# Designing a nanobody against a Leptospira DUF86 protein

The target was a DUF86 domain-containing protein from Leptospira: MPRDIIVLIEDILKAIDEIFEFVNDITDLNQYRNDVLRKRAVERNLEIIGEVVKKIPDSIKFKNPDVEWRQIAGLRDFIAHGYFEIDDEIIWNTVQVHLKPFRERIKLIQNQV

The starting nanobody, numbered sequentially rather than by an antibody scheme: EVQLVESGGGLVQPGRSLTLSCAASGFTFIPIGMGWYRQAPGKQRELVAAIANLRTKYADSVKGRFTISRDNAKNSIYLQMNSLRPEDTALYYCARSVSPTSLDDFDYWGQGTQVTVSS

Modelled complex:
């Protein structure tokens, strides 16, 4: 059990760090919108994060109720159902504003397992 | 620790306009479906407007008069209410959905902001 959660947490952190690498040289929304290759890479990694979060044990989720576990797990369905209808601004804002605070919280959970 | 904080309510005369704001505070990972509900005295709470991803939805009674909008950078939604009528008098609640794409499944409401339309 502890080793399974350790792998899940490492997978989340790896997916996040890869997103930061994918967009490292992208400076604004218009550049992001026009870079189809990087958009698909970002979308895939967000989908992976959603898939992995679905596997996080409820005991961990209940101990960390300020994390939006249900919304994060919904990333998989969001991307799968909306692929050509995804608002790129929503994805870009998630990457620019929300992903780093989420990463910091996941690292705190990592230190506790 | 996510909170929805509504503002912008008040007393206005019929025919005037108001803008309601709702800010999500605390940790919010992804853009969520959000919306406005209202409840008049003695009536059931009803959906007024919702926004998720690229889609919006309006109650028939407000269509053409009210406009929902979102500022993803501020984690905020707005309701522009034009041509207000006495029947728009209600407590207006900000709500969030269970998923980023849902316009129908709202699982959390704020405290509400009162809009009163009367002379």
């Amino acid at each position: 059990m502890p080793r399974d959660i350790i792998v899940l947490i490492e997978d989340i952190l790896k997916a996040i760090d890869e997103i930061f690498e994918f967009v490292n040289d992208i400076t604004d929304l218009n550049q992001y919108r026009n870079d189809v290759l990087r958009k698909r890479a970002v979308e895939r990694n967000l989908e992976i994060i959603g898939e992995v979060v679905k596997k996080i044990p409820d005991s961990i989720k209940f101990k960390n109720p300020d994390v939006e576990w249900r919304q994060i797990a919904g990333l998989r369905d969001f991307i799968a159902h909306g692929y050509f209808e995804i608002d790129d601004e929503i994805i870009w804002n998630t990457v620019q504003v929300h992903l780093k605070p989420f990463r910091e919280r996941i690292k705190l959970i990592q230190n506790q397992v | 620790e996510v909170q929805l904080v509504e503002s912008g309510g008040g007393l206005v005369q019929p025919g005037r306009s108001l803008t309601l704001s709702c800010a999500a505070s605390g940790f919010t990972f992804i853009p969520i479906g959000m919306g406005w509900y209202r409840q008049a005295p003695g009536k059931q709470r009803e959906l007024v407007a919702a926004i998720a991803n690229l889609r919006t939805k309006y109650a028939d009674s407000v269509k053409g008069r009210f406009t929902i909008s979102r500022d993803n950078a501020k984690n905020s939604i707005y309701l522009q209410m034009n041509s207000l009528r006495p029947e728009d008098t209600a407590l207006y609640y900000c709500a969030r959905s269970v998923s980023p794409t849902s316009l129908d499944d709202f699982d959390y409401w704020g405290q509400g902001t009162q809009v009163t339309v009367s002379s």

All structures and binding effects described here were predicted by computation, not measured in a laboratory.

## The binder's CDR loops

The first design combined F29H and I30W in CDR1 with V98W in CDR3, which was predicted to destabilize the complex. Neither it nor the starting nanobody could be placed reliably on the target, so no contacts explained the result. The starting sequence remained the incumbent, the best design so far.

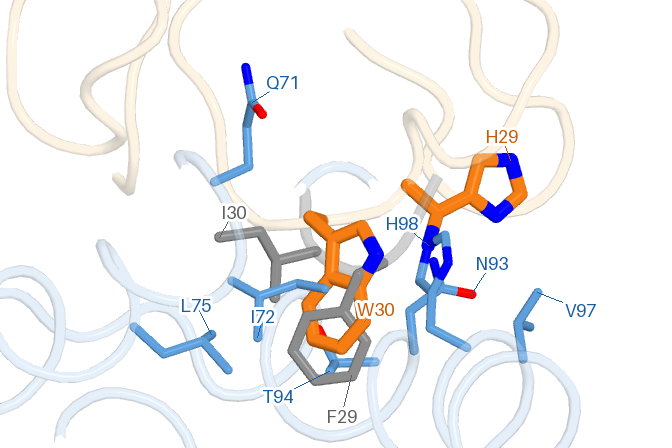
Binder substitutions I30W and F29H near target I72, L75, T94 and H98, with old side chains gray, new ones orange and target residues blue. The close-ups each come from a single predicted structure, whose polar contacts are dashed; the text counts only contacts that most of the models share.

As a result of I30N and P100Q, predicted affinity was lost. Both put polar amides in place of nonpolar side chains, in CDR1 and CDR3 respectively, but the binding geometry was still too uncertain to show why this hurt.

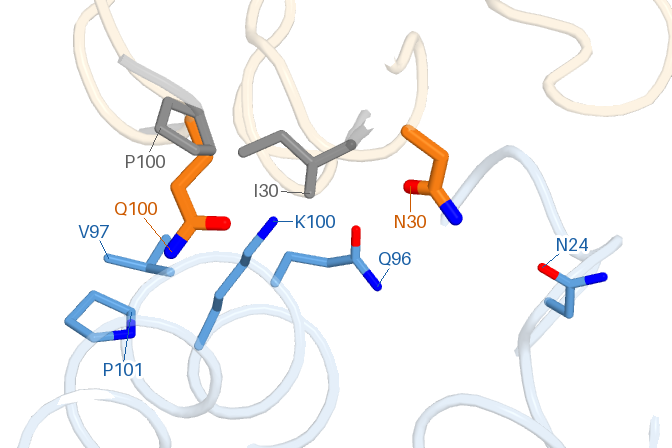
I30N and P100Q with target N24, Q96, V97 and K100, the old binder laid onto the new pose.

F27Y and F29V in CDR1, with L54K in CDR2, strengthened predicted binding, and this design became the incumbent. A defined binding mode emerged. Binder Y27 lay against target D66, V67, P101, F102 and R105, while its backbone hydrogen-bonded to those of target D66 and E68. Binder V29 nestled among target I72, L75, L99 and F102 and made a backbone hydrogen bond to target T94. Binder K54 rested on target D87.

A compact valine plausibly suited that hydrophobic patch, and lysine its acidic neighbour, but the substitutions came together and none could be credited alone.

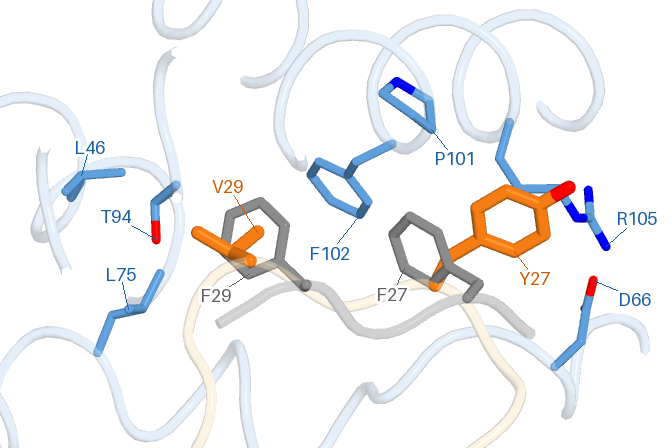
F29V and F27Y with target D66, L75, T94, P101, F102 and R105.

Y27G with V98I destabilized the modelled complex, and the defined binding mode disappeared. Glycine removed the ring that had lain on target P101 and F102, and probably loosened the backbone pairing beside it. The milder change at binder position 98, next to target R70, may also have contributed.

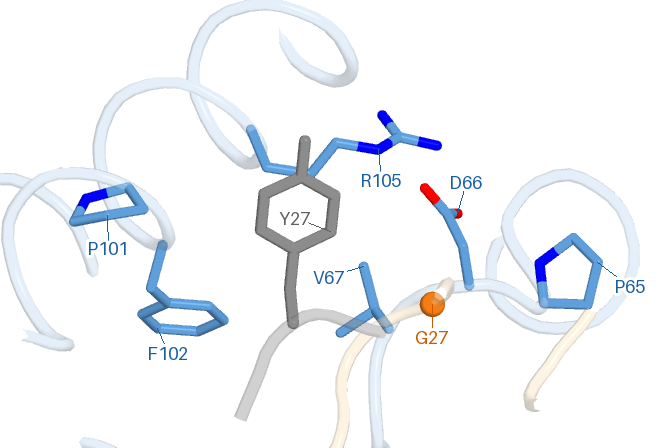
Y27G laid onto the earlier design's pose, with target D66, V67, P101, F102 and R105.

With I30W and P100L, computed affinity fell. In the incumbent, binder I30 touched target L75, F78 and I90, and binder P100 also met target F78. The variant had no dependable placement. Both replacements were hydrophobic but larger, suggesting that shape mattered on this surface, although losing proline's rigidity was another possible cost.

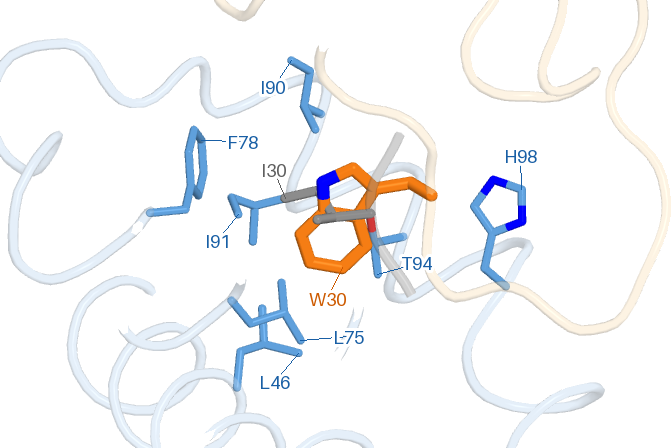
I30W with target L75, F78, I90 and I91.

## The surface around target E68 and Q71

T28H and R96Q greatly weakened predicted binding. Binder T28 had leaned on target E68 and hydrogen-bonded to target Q71, while binder R96 formed a salt bridge with that same glutamate. Neutral glutamine could not keep the charge pairing, and histidine may have fitted poorly in threonine's place, but the new model was too uncertain to confirm either explanation.

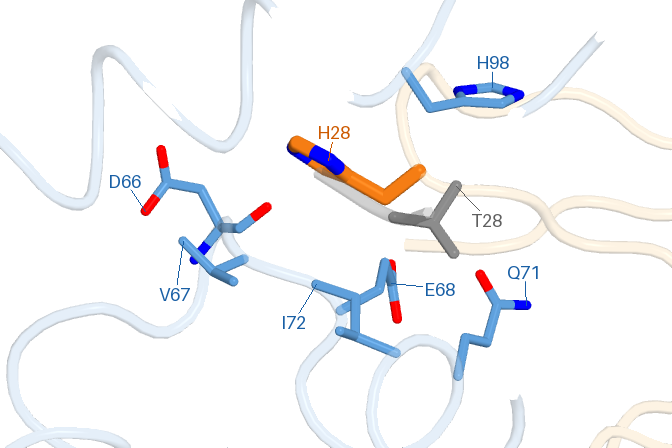
T28H with target E68, Q71 and H98.

The pair V29Y and K54R was predicted to destabilize the complex, and left the binder's position unresolved. Tyrosine was probably too large for the space that valine filled between target I72, L75, L99 and F102. Arginine preserved the positive charge near target D87, making it the less obvious suspect.

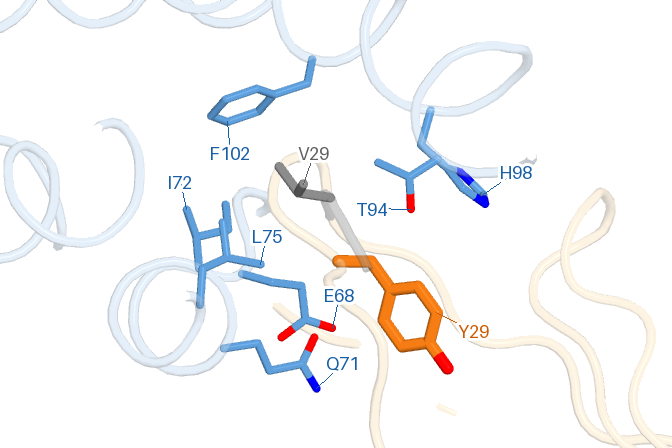
V29Y laid onto the earlier design's pose, with target I72, L75, T94 and F102.

As a result of V98L and T101I in CDR3, predicted affinity was gained, and both were carried forward. Binder V98 had contacted target R70, whereas leucine also reached target Q71 and hydrogen-bonded to it through the backbone. Binder T101 had only grazed target E85, but isoleucine settled against it. The larger side chains may have closed gaps along the nonpolar stems of these polar residues.

Elsewhere, binder E1 took over from V2 in pairing with the backbone of target P65, and V2 gained a backbone hydrogen bond to target E68. Binder T28 reached target H98, while binder K54 left target D87.

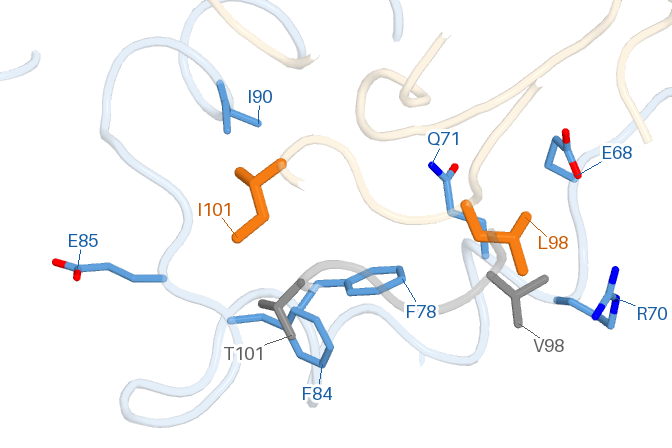
V98L and T101I with target R70, Q71, F84 and E85.

I32G in CDR1 and D105S in CDR3 strengthened modelled binding, giving a new incumbent. Neither position did much directly: isoleucine had brushed target E68 and Q71, glycine brushed only Q71, and binder position 105 had no lasting contact before or after.

The gains lay elsewhere. Binder T28 formed a hydrogen bond to target E68, and binder N53 hydrogen-bonded to the backbone of target E85 and D87. In exchange, binder V2 lost its hydrogen bond to target E68, and binder I30 its packing against target Q71 and F78. Removing bulk or charge may have let the loops settle differently, though neither substitution was tested alone.

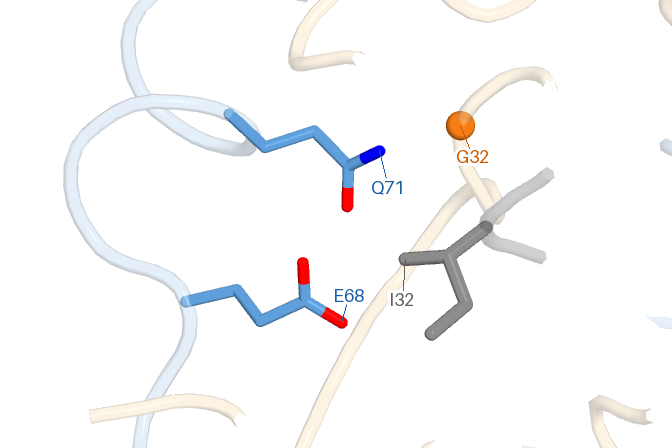
I32G with target E68 and Q71.

## CDR1 and the target's helices

V29Y, this time with S99I, strongly destabilized the predicted complex, and no credible arrangement was found. Both designs carrying Y29 had now fared worse, consistent with limited room beside target I72 and L75. Isoleucine may also have crowded target F78, where the small binder S99 had sat.

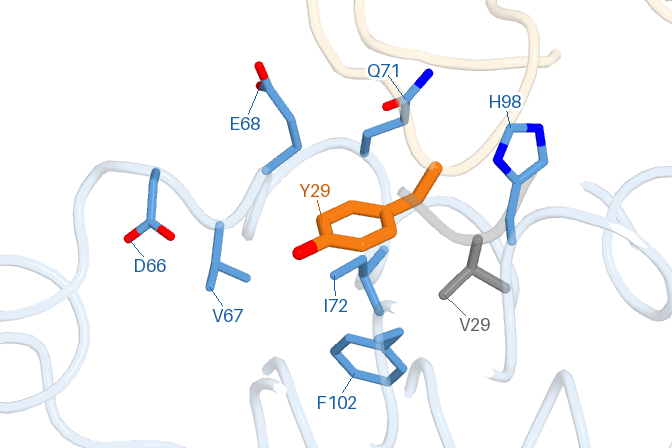
V29Y with target Q71, I72, H98 and F102.

With Y27F, V29F and I101V, much of the predicted affinity was lost. Binder F29 still occupied the hydrophobic patch, but the nanobody shifted. Binder F27 lay on target E68 and Q71, without tyrosine's backbone pairing or its contacts around target F102. Binder position 101, which in the incumbent rested on target F84, now only skimmed target D77, F78 and H81. A ring at position 29 may have displaced CDR1, although the missing hydroxyl at 27 or the shorter side chain at 101 could also have mattered.

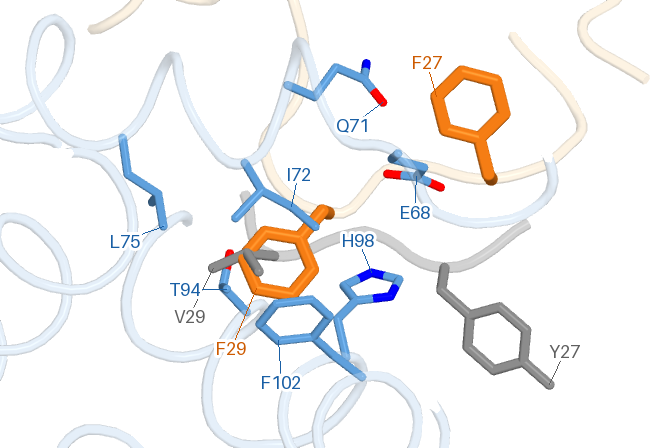
V29F and Y27F with target E68, Q71, I72, L75 and F102.

Y27N, P31S and S99R sharply weakened computed binding. Asparagine removed the broad aromatic surface at binder position 27, serine replaced a rigid proline lying on target H98, and arginine brought a long, charged chain to a position that had faced target F78. Any of these could explain why the variant had no settled placement.

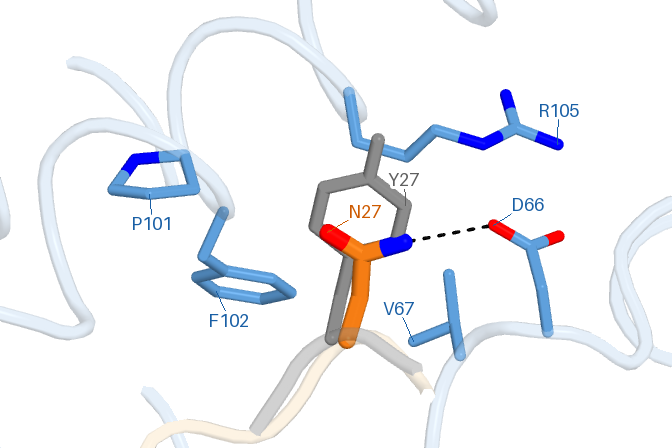
Y27N with target D66, V67, P101, F102 and R105.

## Polar contacts of CDR2 and CDR3

R96G, S97N and Y108F were predicted to destabilize the complex severely. The salt bridge from binder R96 to target E68 vanished, as did the backbone hydrogen bond from binder S97 to target Q71. Binder Y108 had been only marginally in touch with the target, and none of the new residues held a contact. The nanobody moved, and its Y27 lost backbone pairing with target D66, suggesting that CDR3 had helped hold CDR1 in register.

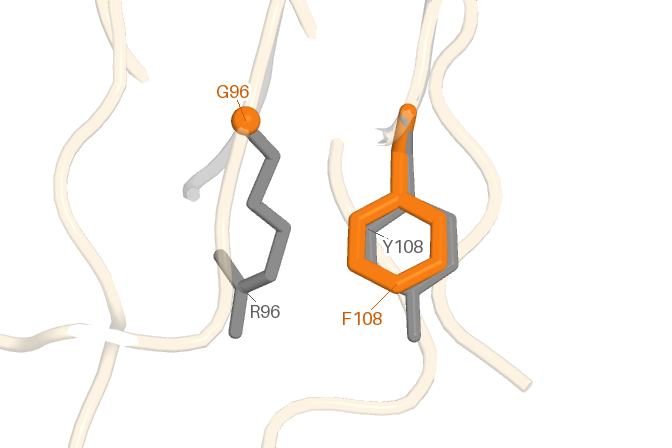
R96G and Y108F, the old binder laid onto the new pose, with no target residue close enough to be drawn.

As a result of I30S, N53M and R96K, expected affinity dropped steeply, and the binding mode became unclear. Serine offered little nonpolar surface to target L75 and I91, and methionine could not reproduce asparagine's hydrogen bonds to the backbone of target E85 and D87. Lysine kept the charge that paired with target E68, but whether it could stand in for arginine could not be judged in this company.

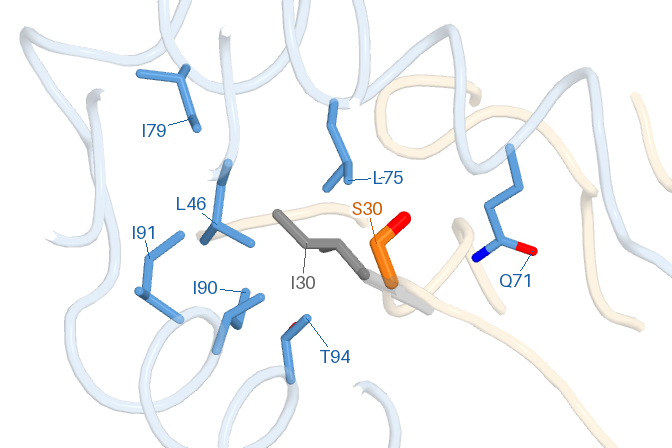
I30S with target Q71, L75, I90 and I91.

S97R, L98F and D107N weakened predicted binding. Binder F98 still touched target Q71 but no longer target R70, and positions 97 and 98 both lost their backbone hydrogen bonds to that glutamine. Binder position 107 lost its faint contact with target R70. Extra bulk may have lifted CDR3 away, and a more positive loop may have been unwelcome beside the target's arginine.

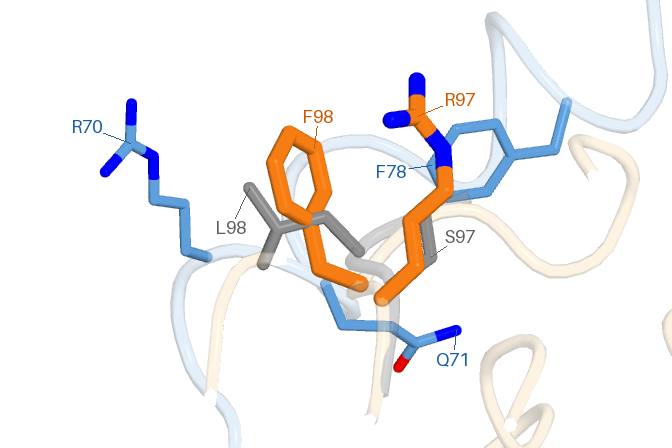
L98F and S97R with target R70, Q71 and F78.

G32D and I101V greatly destabilized the modelled complex, even though binder D32 gained a hydrogen bond to target Q71. Binder T28 lost its hydrogen bond to target E68, binder T28 and P31 both left target H98, and binder position 101 exchanged target F84 for F78. The new bond apparently did not repay this rearrangement, or perhaps the cost of stripping water from a carboxylate.

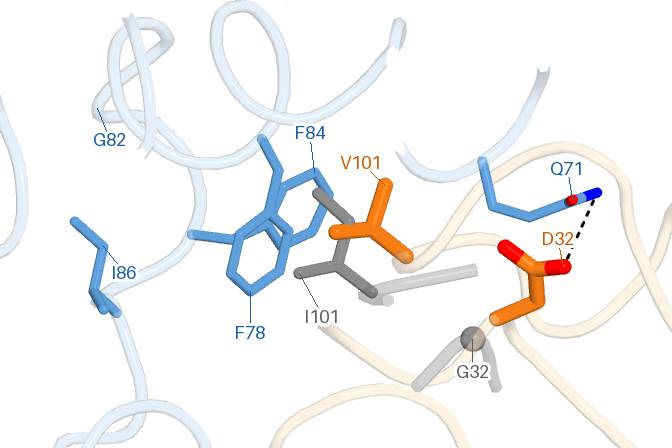
I101V and G32D with target Q71, F78, F84 and I86.

With Y27R and N53L, predicted affinity fell far below the incumbent's, and the nanobody could not be positioned with confidence. Arginine replaced the aromatic ring with a positive charge that target R105 may have repelled. Leucine, though close to asparagine in size, lacked the amide that had bonded to the backbone of target E85 and D87.

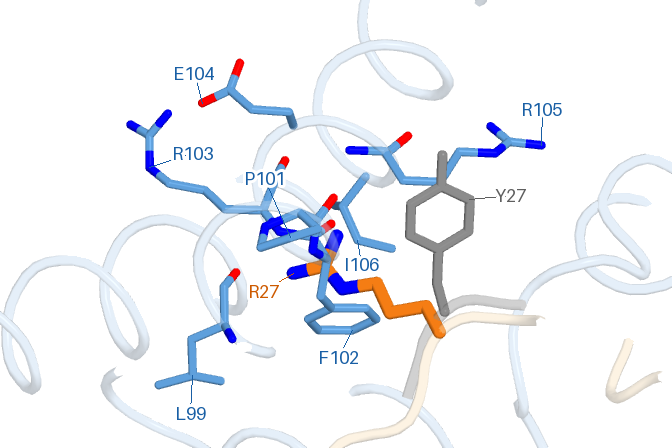
Y27R laid onto the earlier design's pose, with target P101, F102 and R105.

## The interface as a whole

The best design carried F27Y, F29V, I32G, L54K, V98L, T101I and D105S. It was predicted to bind far better than the starting nanobody, with moderate confidence in the modelled interface.

Its sequence was: EVQLVESGGGLVQPGRSLTLSCAASGYTVIPGGMGWYRQAPGKQRELVAAIANKRTKYADSVKGRFTISRDNAKNSIYLQMNSLRPEDTALYYCARSLSPISLDSFDYWGQGTQVTVSS

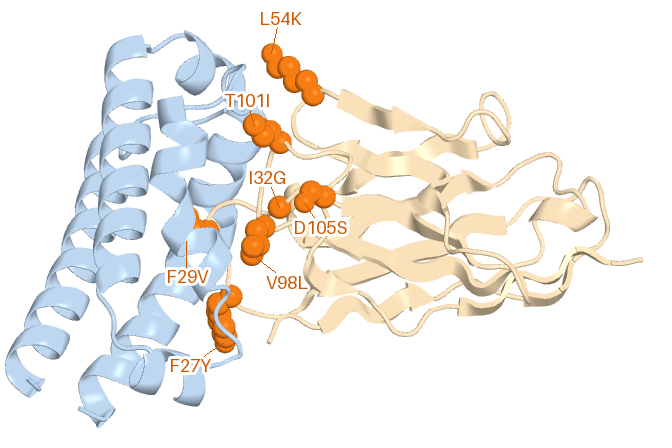
The whole final complex, with the target pale blue, the binder pale orange and the side chains that differ from the start as orange spheres.

The predictions favored a CDR1 fitted closely to the target's helices: tyrosine at binder position 27 against target P101, F102 and R105, a compact valine at 29 among target I72, L75, L99 and F102, and isoleucine at 30 against target L75 and I91. Around this core they favored polar partners, namely binder T28 for target E68 and Q71, positively charged binder R96 for target E68, and the amide of binder N53 for the backbone of target E85 and D87. In CDR3, the preferred binder had leucine at 98 against target R70 and Q71, serine and proline at 99 and 100 against target F78, and isoleucine at 101 against target F84.

The predictions disfavored designs that put aromatic bulk at binder positions 29, 30 or 98, enlarged S99, placed aspartate at 32, shortened I101, or replaced Y27, N53 or R96. Because every design changed several residues, each of these preferences remained an inference from combinations.